The starting design is a nanobody modelled against a DUF4376 domain-containing protein. Every structure and outcome here is computed, and no binding has been measured.

Target sequence: MKQYFKIENGQKVFAGRRIVIGDMQVINPTHEQYLEAGYEEYVSPDPTPEELLERAISSKIARINSHDTSDAVNSFMLGGKSVWLSKADRVGLINSVNIEKQAGKEETTLWFDGIKYTLPVSEALLRLNELELYALKCYNVTQQHIAAVKALQTVEEVKEYDHTTGYPERLVFYI

Starting nanobody: QVQLQESGGGLVQPGGSLRLSCAASGTTVSNNNMGWYRQAPGKERELVASILTPGIIGYAESVEGRFTISRDNVKNTLYLQMNSLKPEDTAMYYCRDITTNSWGQGTQVTVSS

Structure prediction before any mutation:
């Protein structure tokens, strides 16, 4: 939608969708009606090279964060099947299994993708801790990419930056 | 070379039982991750039950409480005891050595009302 403004006291004052022409109110004015009422069409200035770079960096960071939460980075293989767990799930499971250990339980039950697994508490904690160490490595790679992209000096460099490199291989359990 | 041979399939009435066997050679059932899978017509092959080292047993929700996976180290054989069978259990059942990614030829289970 085009914008229209007047200069009042040295400031741009933008028009709404209701203006006055003579003694009439005009709703959803045409371009010509805005001009008749004394408004000017606002034309946005072209972005500066600095603004273009900031937009490119912000866009790349959004792609980095999307990649960080994808199955390509934070999933694992369990018995030949890909599984993905959120950080909330991983932290919650570790806490619950530790409580089971403190209560003297020898086995725990975990559900992944419709399969109920019964396994020793020690085995569950070992694998869940391995997942957290893997997730930490992924987080560090993601932060390195974000820092590197923020230091780039041209839009071309930002667009050419490959943010998918350096991640650890996915964990494979029970192959 | 790993060879897996399933047997024990057949036709059974709803509520009945079957015991599937998977005789293995060229691999050691007790040392490897083993599983039973099934494939109904027009569906993807799905995991039914697994024994993963060091003794982790998994069951699909649809069979939990009705099926029991086990193995006999002397006979080098994997078993699936299937109780309270339903028409939905009708499928070709496959034995898999998950560790070597080796499959048997399958045995048909048909549960007809």
């Amino acid at each position: 939608m085009k914008q229209y403004f007047k200069i009042e006291n040295g400031q741009k004052v933008f028009a709404g969708r209701r203006i006055v022409i003579g003694d009439m109110q005009v709703i959803n004015p045409t371009h010509e009606q805005y001009l008749e009422a004394g408004y000017e069409e606002y034309v946005s200035p072209d972005p500066t090279p600095e603004e273009l770079l900031e937009r490119a960096i912000s866009s790349k960071i959004a792609r980095i964060n999307s990649h960080d939460t994808s199955d390509a980075v934070n999933s694992f293989m369990l018995g030949g099947k890909s599984v993905w767990l959120s950080k909330a799930d991983r932290v919650g499971l570790i806490n619950s299994v530790n409580i089971e250990k403190q209560a003297g339980k020898e086995e725990t039950t975990l559900w992944f993708d419709g399969i109920k697994y019964t396994l020793p508490v020690s085995e569950a904690l070992l694998r869940l801790n391995e997942l957290e160490l893997y997730a930490l490595k992924c987080y560090n790679v993601t932060q390195q990419h974000i820092a590197a992209v923020k230091a780039l000096q041209t839009v071309e460099e930002v667009k050419e930056y490959d943010h998918t490199t350096g991640y650890p291989e996915r964990l494979v359990f029970y192959i | 070379q790993v060879q897996l041979q399933e047997s024990g399939g057949g036709l059974v009435q709803p509520g009945g039982s079957l015991r599937l066997s998977c005789a293995a050679s060229g691999t050691t059932v007790s040392n490897n991750n083993m599983g039973w899978y099934r494939q109904a017509p027009g569906k993807e092959r799905e995991l039914v039950a697994s024994i993963l080292t060091p003794g982790i047993i998994g069951y699909a929700e649809s069979v939990e409480g009705r099926f029991t996976i086990s193995r006999d180290n002397v006979k080098n054989t994997l078993y699936l005891q299937m109780n309270s069978l339903k028409p939905e259990d009708t499928a070709m059942y496959y034995c898999r050595d998950i560790t070597t990614n080796s499959w048997g030829q399958g045995t048909q289970v048909t549960v007809s009302s």

Numbering runs sequentially along each chain, without an antibody numbering scheme. The binder's CDR2 lies along a target strand, with Ile57 and Tyr59 making backbone hydrogen bonds to target Thr118 and Lys116. Binder Asn33, Leu52 and Ile56 gather around target Tyr174 in the terminal loop, while Pro54 meets the target's helical Glu123. In the framework, Leu47 rests on target Ile115, Glu61 contacts target Trp111 and Gly114, and Glu64 forms a salt bridge with target Lys116.

Each design is built on, and compared with, the best so far, called the template.

## Design 1: S30R/N33D

In CDR1, Ser30 has no consistent target contact, while Asn33 packs against target Tyr174 and hydrogen-bonds to its backbone. The swaps are predicted to weaken binding, and no reliable pose emerges. Aspartate lacks asparagine's side-chain hydrogen-bond donor, which may matter, but the two effects cannot be separated.

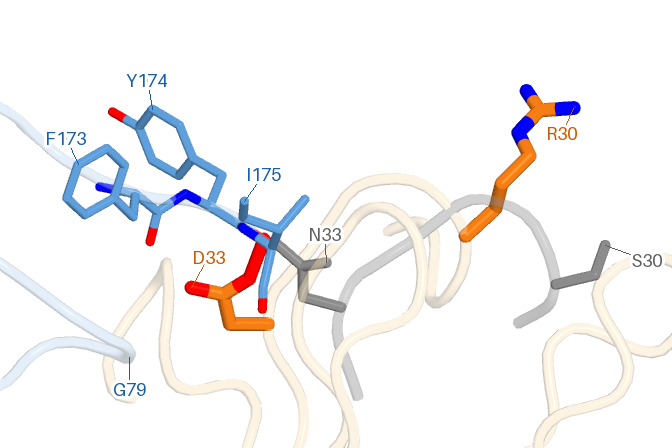
S30R/N33D near target Tyr174 and Ile175, with old side chains gray, new ones orange and target residues blue. Throughout, dashed lines are the polar contacts of just the one model drawn; the description keeps to bonds found in a majority of the models.

## Design 2: G58M

Gly58 sits between the two strand-pairing CDR2 residues, grazing target Ile115, Lys116 and Tyr117. Predicted binding is reduced with methionine, and the binder's placement becomes uncertain. There may be little room for a side chain so close to the target strand.

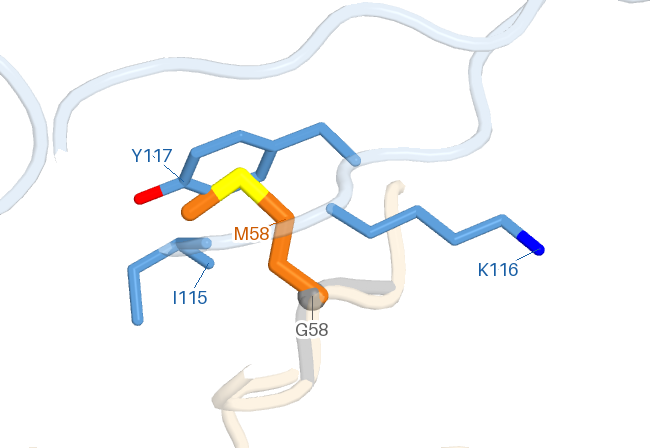
G58M overlaid on the template's pose, beside target Ile115, Lys116 and Tyr117.

## Design 3: N33R/I56M/I57L

Asn33 contacts target Tyr174, Ile56 nestles among target Tyr117, Leu119, Glu123 and Tyr174, and Ile57 pairs with the target backbone at Thr118. Predicted affinity is lower, with no dependable pose to inspect. Three interface residues change together, so none can be singled out.

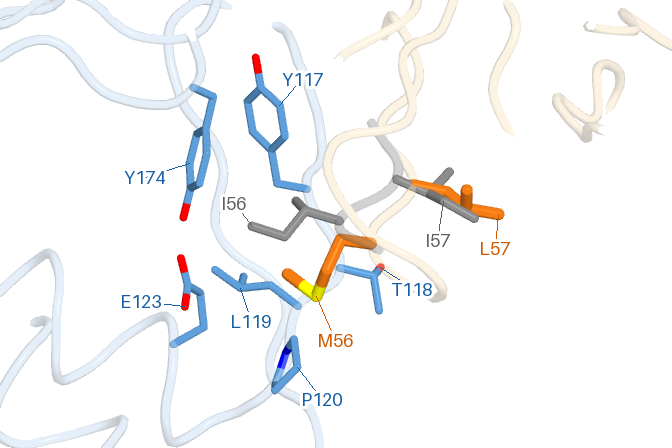
I56M/I57L overlaid on the template's pose, near target Tyr117, Thr118, Leu119 and Tyr174.

## Design 4: I98K

Ile98 in CDR3 lightly touches target Gly79 and Tyr174. Lysine is predicted to weaken binding and leaves the docking unresolved. A charge may be poorly accommodated beside this largely nonpolar patch.

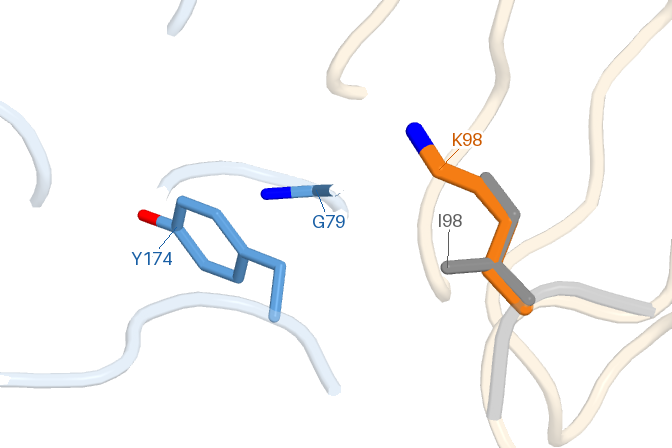
I98K overlaid on the template's pose, near target Gly79 and Tyr174.

## Design 5: S30K/G55V/G58A

Ser30 makes no lasting contact, Gly55 brushes target Thr118, and Gly58 skims target residues 115 to 117. Predicted binding is weaker, and the model settles on no clear arrangement. Crowding at position 58 would agree with design 2, although either other swap could contribute.

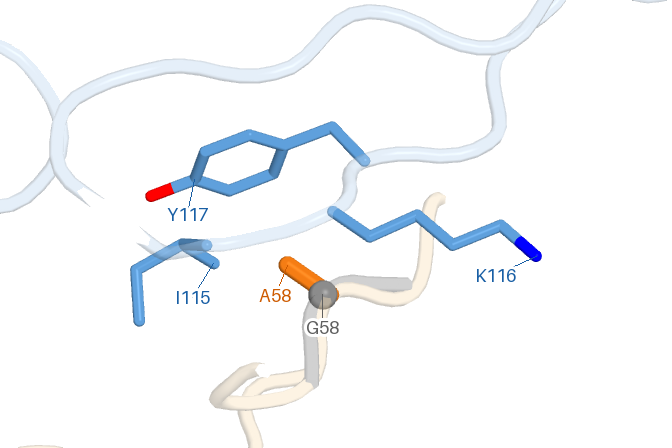
G58A overlaid on the template's pose, beside target Ile115, Lys116 and Tyr117.

## Design 6: Y59I

Tyr59 in CDR2 makes a backbone hydrogen bond with target Lys116. Predicted binding is greatly improved by isoleucine, and this design becomes the template. The hydrogen bond persists and binder Ile56 loses its packing on target Glu123, so the contacts do not explain the gain. One possibility is that a compact, beta-branched side chain steadies the extended backbone needed for strand pairing.

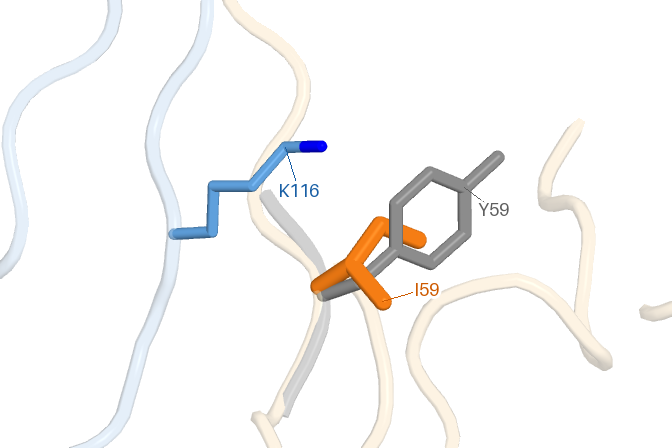
Y59I beside target Lys116.

## Design 7: L52M/I59Y

Leu52 in CDR2 now lies against target Tyr117 and Tyr174, and Ile59 pairs with target Lys116. Predicted affinity is lower. Met52 and Tyr59 preserve those contacts, but binder Asn33 lets go of target Tyr174, and Ile56 trades target Tyr117 for Glu123. Undoing Y59I is a likely cause, with methionine's share unknown.

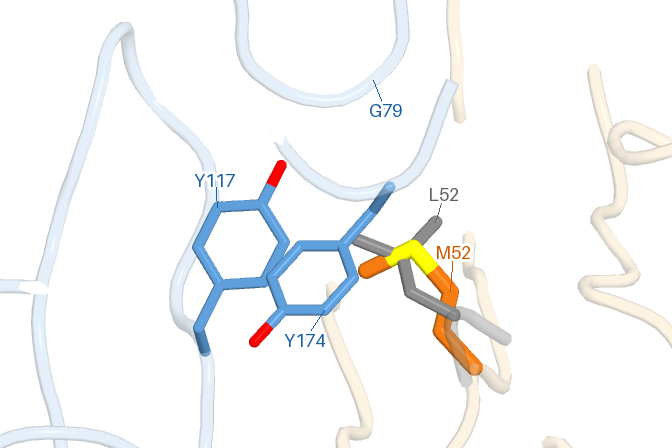
L52M near target Gly79, Tyr117 and Tyr174.

## Design 8: L52Y/G58S/I59L

Leu52 touches the two target tyrosines, Gly58 lies close to the target strand, and Ile59 bonds to its backbone. Predicted binding is much weaker, with no trustworthy pose. A side chain at 58 and the loss of beta-branching at 59 are both plausible liabilities, and Tyr52 cannot be judged separately.

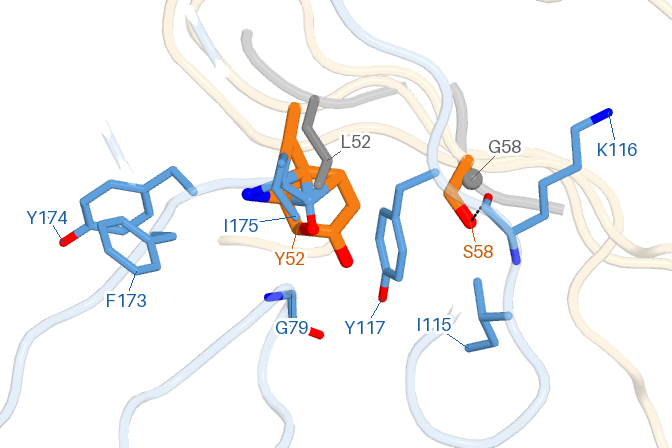
L52Y/G58S near target Ile115, Lys116, Tyr117 and Tyr174.

## Design 9: G55R/I56V/I98F

Gly55 grazes target Thr118, Ile56 packs against target Tyr117, Leu119 and Tyr174, and Ile98 now rests on target Ile175. Together the swaps are predicted to strengthen binding, and all three enter the template. Arg55 forms a salt bridge with target Glu107, the shorter Val56 keeps Leu119 and Tyr174, and Phe98 settles on target Gly79. Charge pairing or a flat ring against exposed glycine backbone could help, but neither is isolated.

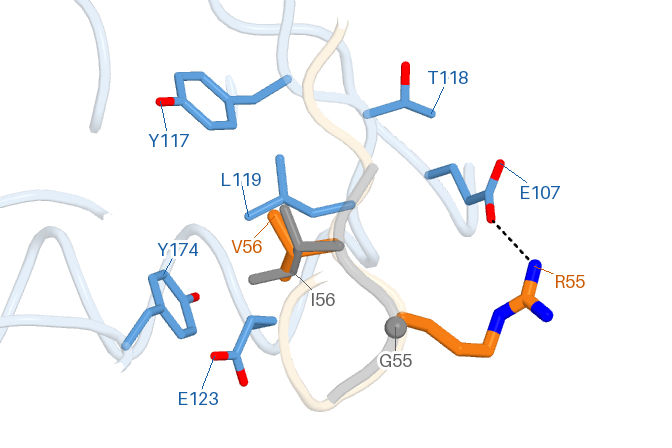
G55R/I56V near target Glu107, Tyr117, Leu119 and Tyr174.

## Design 10: R55N/F98L

Arg55 pairs with target Glu107, and Phe98 covers target Gly79. Predicted binding is essentially unchanged, so the template stays. Asn55 only brushes target Thr118, Leu119 and Pro120, while Leu98 still reaches Gly79. Unless the effects cancel, neither the salt bridge nor the aromatic ring appears essential.

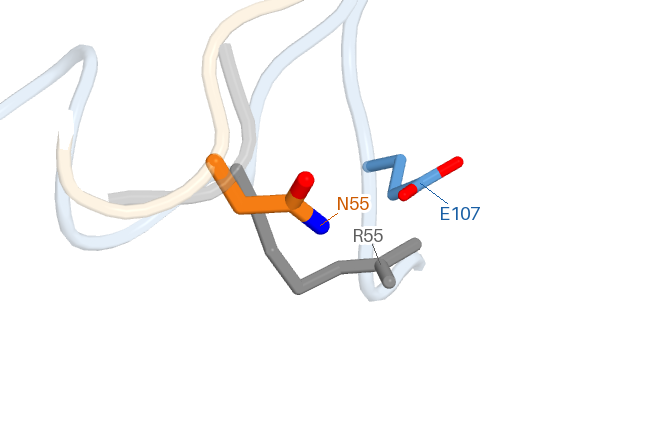
R55N near target Glu107.

## Design 11: T53Y/V56Y/I59L

Thr53 in CDR2 sits at the fringe of target Glu123 and Tyr174, Val56 fits against target Leu119 and Tyr174, and Ile59 pairs with target Lys116. Predicted affinity is far lower, and the binder cannot be placed reliably. Two added rings may overfill this region, and leucine may forfeit the advantage of Ile59.

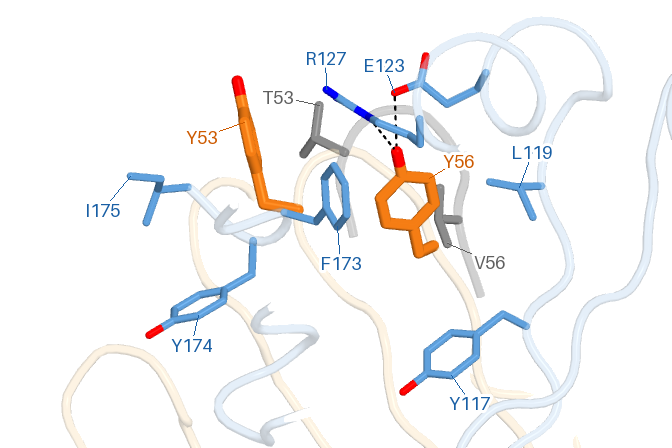
T53Y/V56Y near target Leu119, Glu123, Arg127 and Tyr174.

## Design 12: N33D/I59Y

Asn33 packs and hydrogen-bonds at target Tyr174, while Ile59 bonds to the backbone of target Lys116. Predicted binding is sharply reduced. Asp33 keeps the packing but loses the hydrogen bond, Tyr59 keeps its backbone bond, and binder Val56 shifts from target Tyr174 to Tyr117. Given design 6, the return of Tyr59 could account for much of the loss.

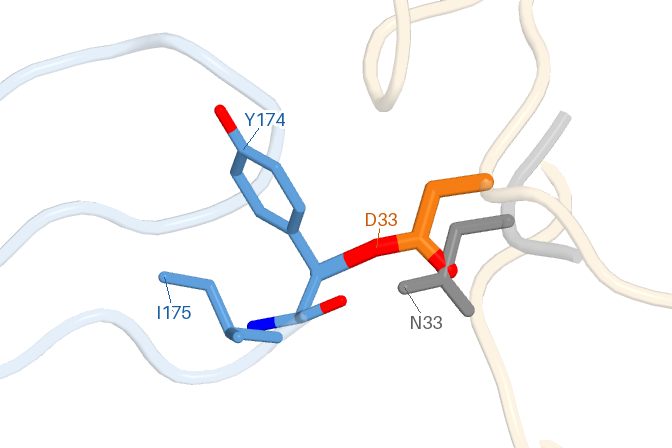
N33D beside target Tyr174 and Ile175.

## Design 13: L52F/T53N

Leu52 packs against target Tyr174, and Thr53 makes glancing contact with target Glu123 and Tyr174. Predicted binding is stronger, and the pair joins the template. Phe52 spans target Gly79 and Tyr174, while Asn53 only grazes Tyr174. Binder Asn33 now hydrogen-bonds to the backbone of target Ile175 instead of Tyr174. The ring's broader coverage is a plausible reason for the gain, though it is not tested alone.

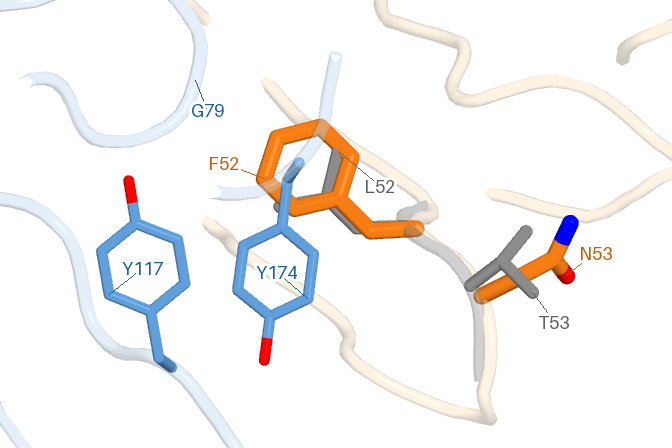
L52F/T53N near target Gly79, Tyr117 and Tyr174.

## Design 14: N33D/F52P/F98W

Asn33 contacts target Tyr174 and Ile175, Phe52 touches target Gly79 and Tyr174, and Phe98 also lies on Gly79. These swaps are predicted to weaken binding. Asp33 retains its contacts, but Pro52 reaches only Tyr174 and Trp98 moves to Ile175. Binder Asn53 gains a hydrogen bond to target Glu123, while Pro54, Arg55 and Thr99 lose contacts with target Glu123, Glu107 and Ile175, respectively. Uncovering Gly79 and loosening the surrounding contacts may both contribute.

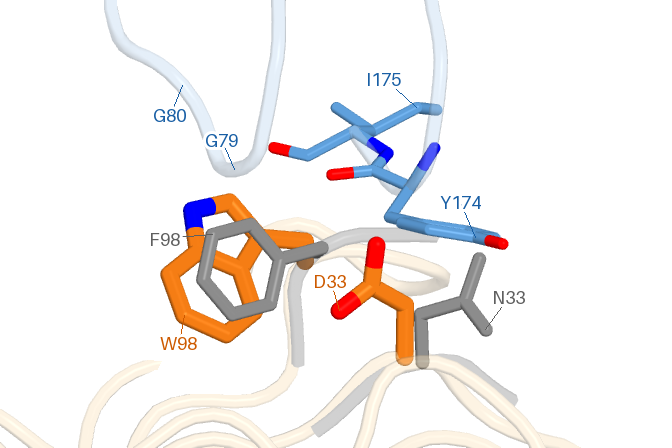
N33D/F98W near target Gly79, Gly80, Tyr174 and Ile175.

## Design 15: F98Y

Phe98 lies over target Gly79. With tyrosine, predicted affinity is about the same, and the template keeps phenylalanine. The ring still covers Gly79, and the added hydroxyl seems to offer nothing further.

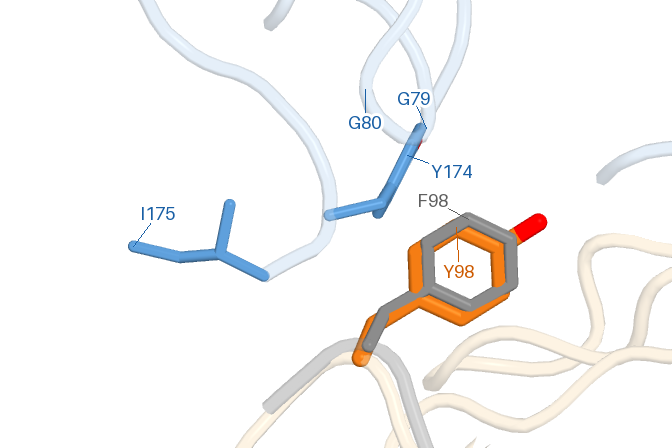
F98Y near target Gly79, Gly80, Tyr174 and Ile175.

## Design 16: T99I

Thr99 in CDR3 rests against target Ile175. Predicted binding is effectively unchanged, and the swap is not kept. Ile99 only brushes Ile175, and binder Asn33 loses its hydrogen bond to that residue, suggesting that these contacts carry little weight.

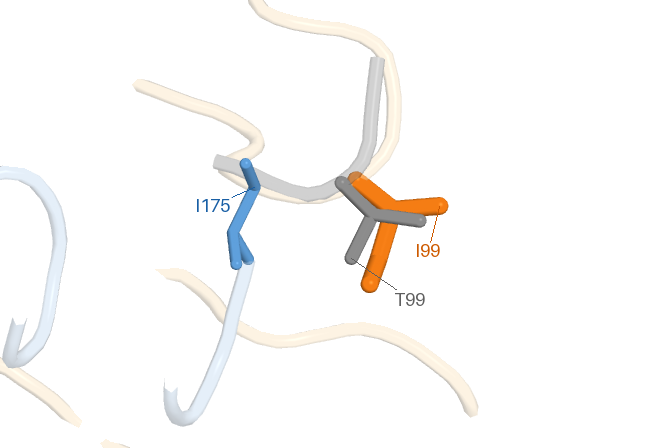
T99I beside target Ile175.

## What the predictions favor

Design 13 is the best overall, carrying L52F/T53N/G55R/I56V/Y59I/I98F. Its predicted binding is much stronger than that of the starting design, and its modelled interface is moderately confident.

Final nanobody: QVQLQESGGGLVQPGGSLRLSCAASGTTVSNNNMGWYRQAPGKERELVASIFNPRVIGIAESVEGRFTISRDNVKNTLYLQMNSLKPEDTAMYYCRDFTTNSWGQGTQVTVSS

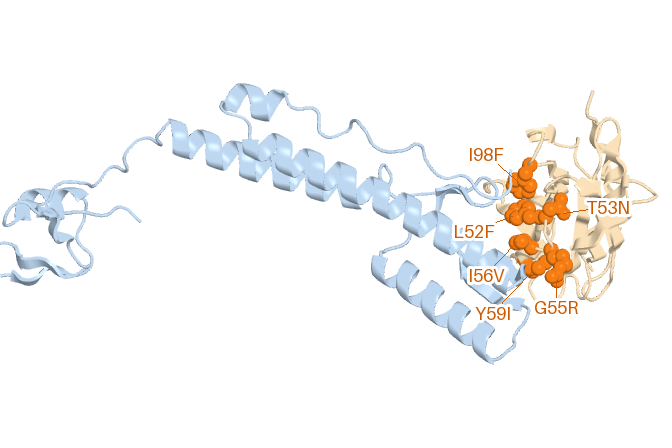
The final complex, with the target pale blue, the binder pale orange and side chains that differ from the start as orange spheres.

The predictions favor a binder that pairs its CDR2 backbone with target Lys116 and Thr118 through positions 59 and 57, with glycine between them. Isoleucine at 59 is the only gain traced to a single swap. Framework Leu47, Glu61 and Glu64 extend this surface, although none is varied.

Around target Gly79, Leu119 and Tyr174, the models favor nonpolar packing: phenylalanine at binder position 52, a compact branched residue at 56, and phenylalanine, tyrosine or apparently leucine at 98. Asparagine is the best-supported choice at 33, while the Arg55 salt bridge seems optional.

The clearest things to avoid are methionine at 58, lysine at 98 and tyrosine at 59. Smaller side chains at 58, leucine at 59, charges at 33, proline at 52, tryptophan at 98 and added rings at 53 and 56 also accompany weaker predicted binding, but only in combination with other swaps.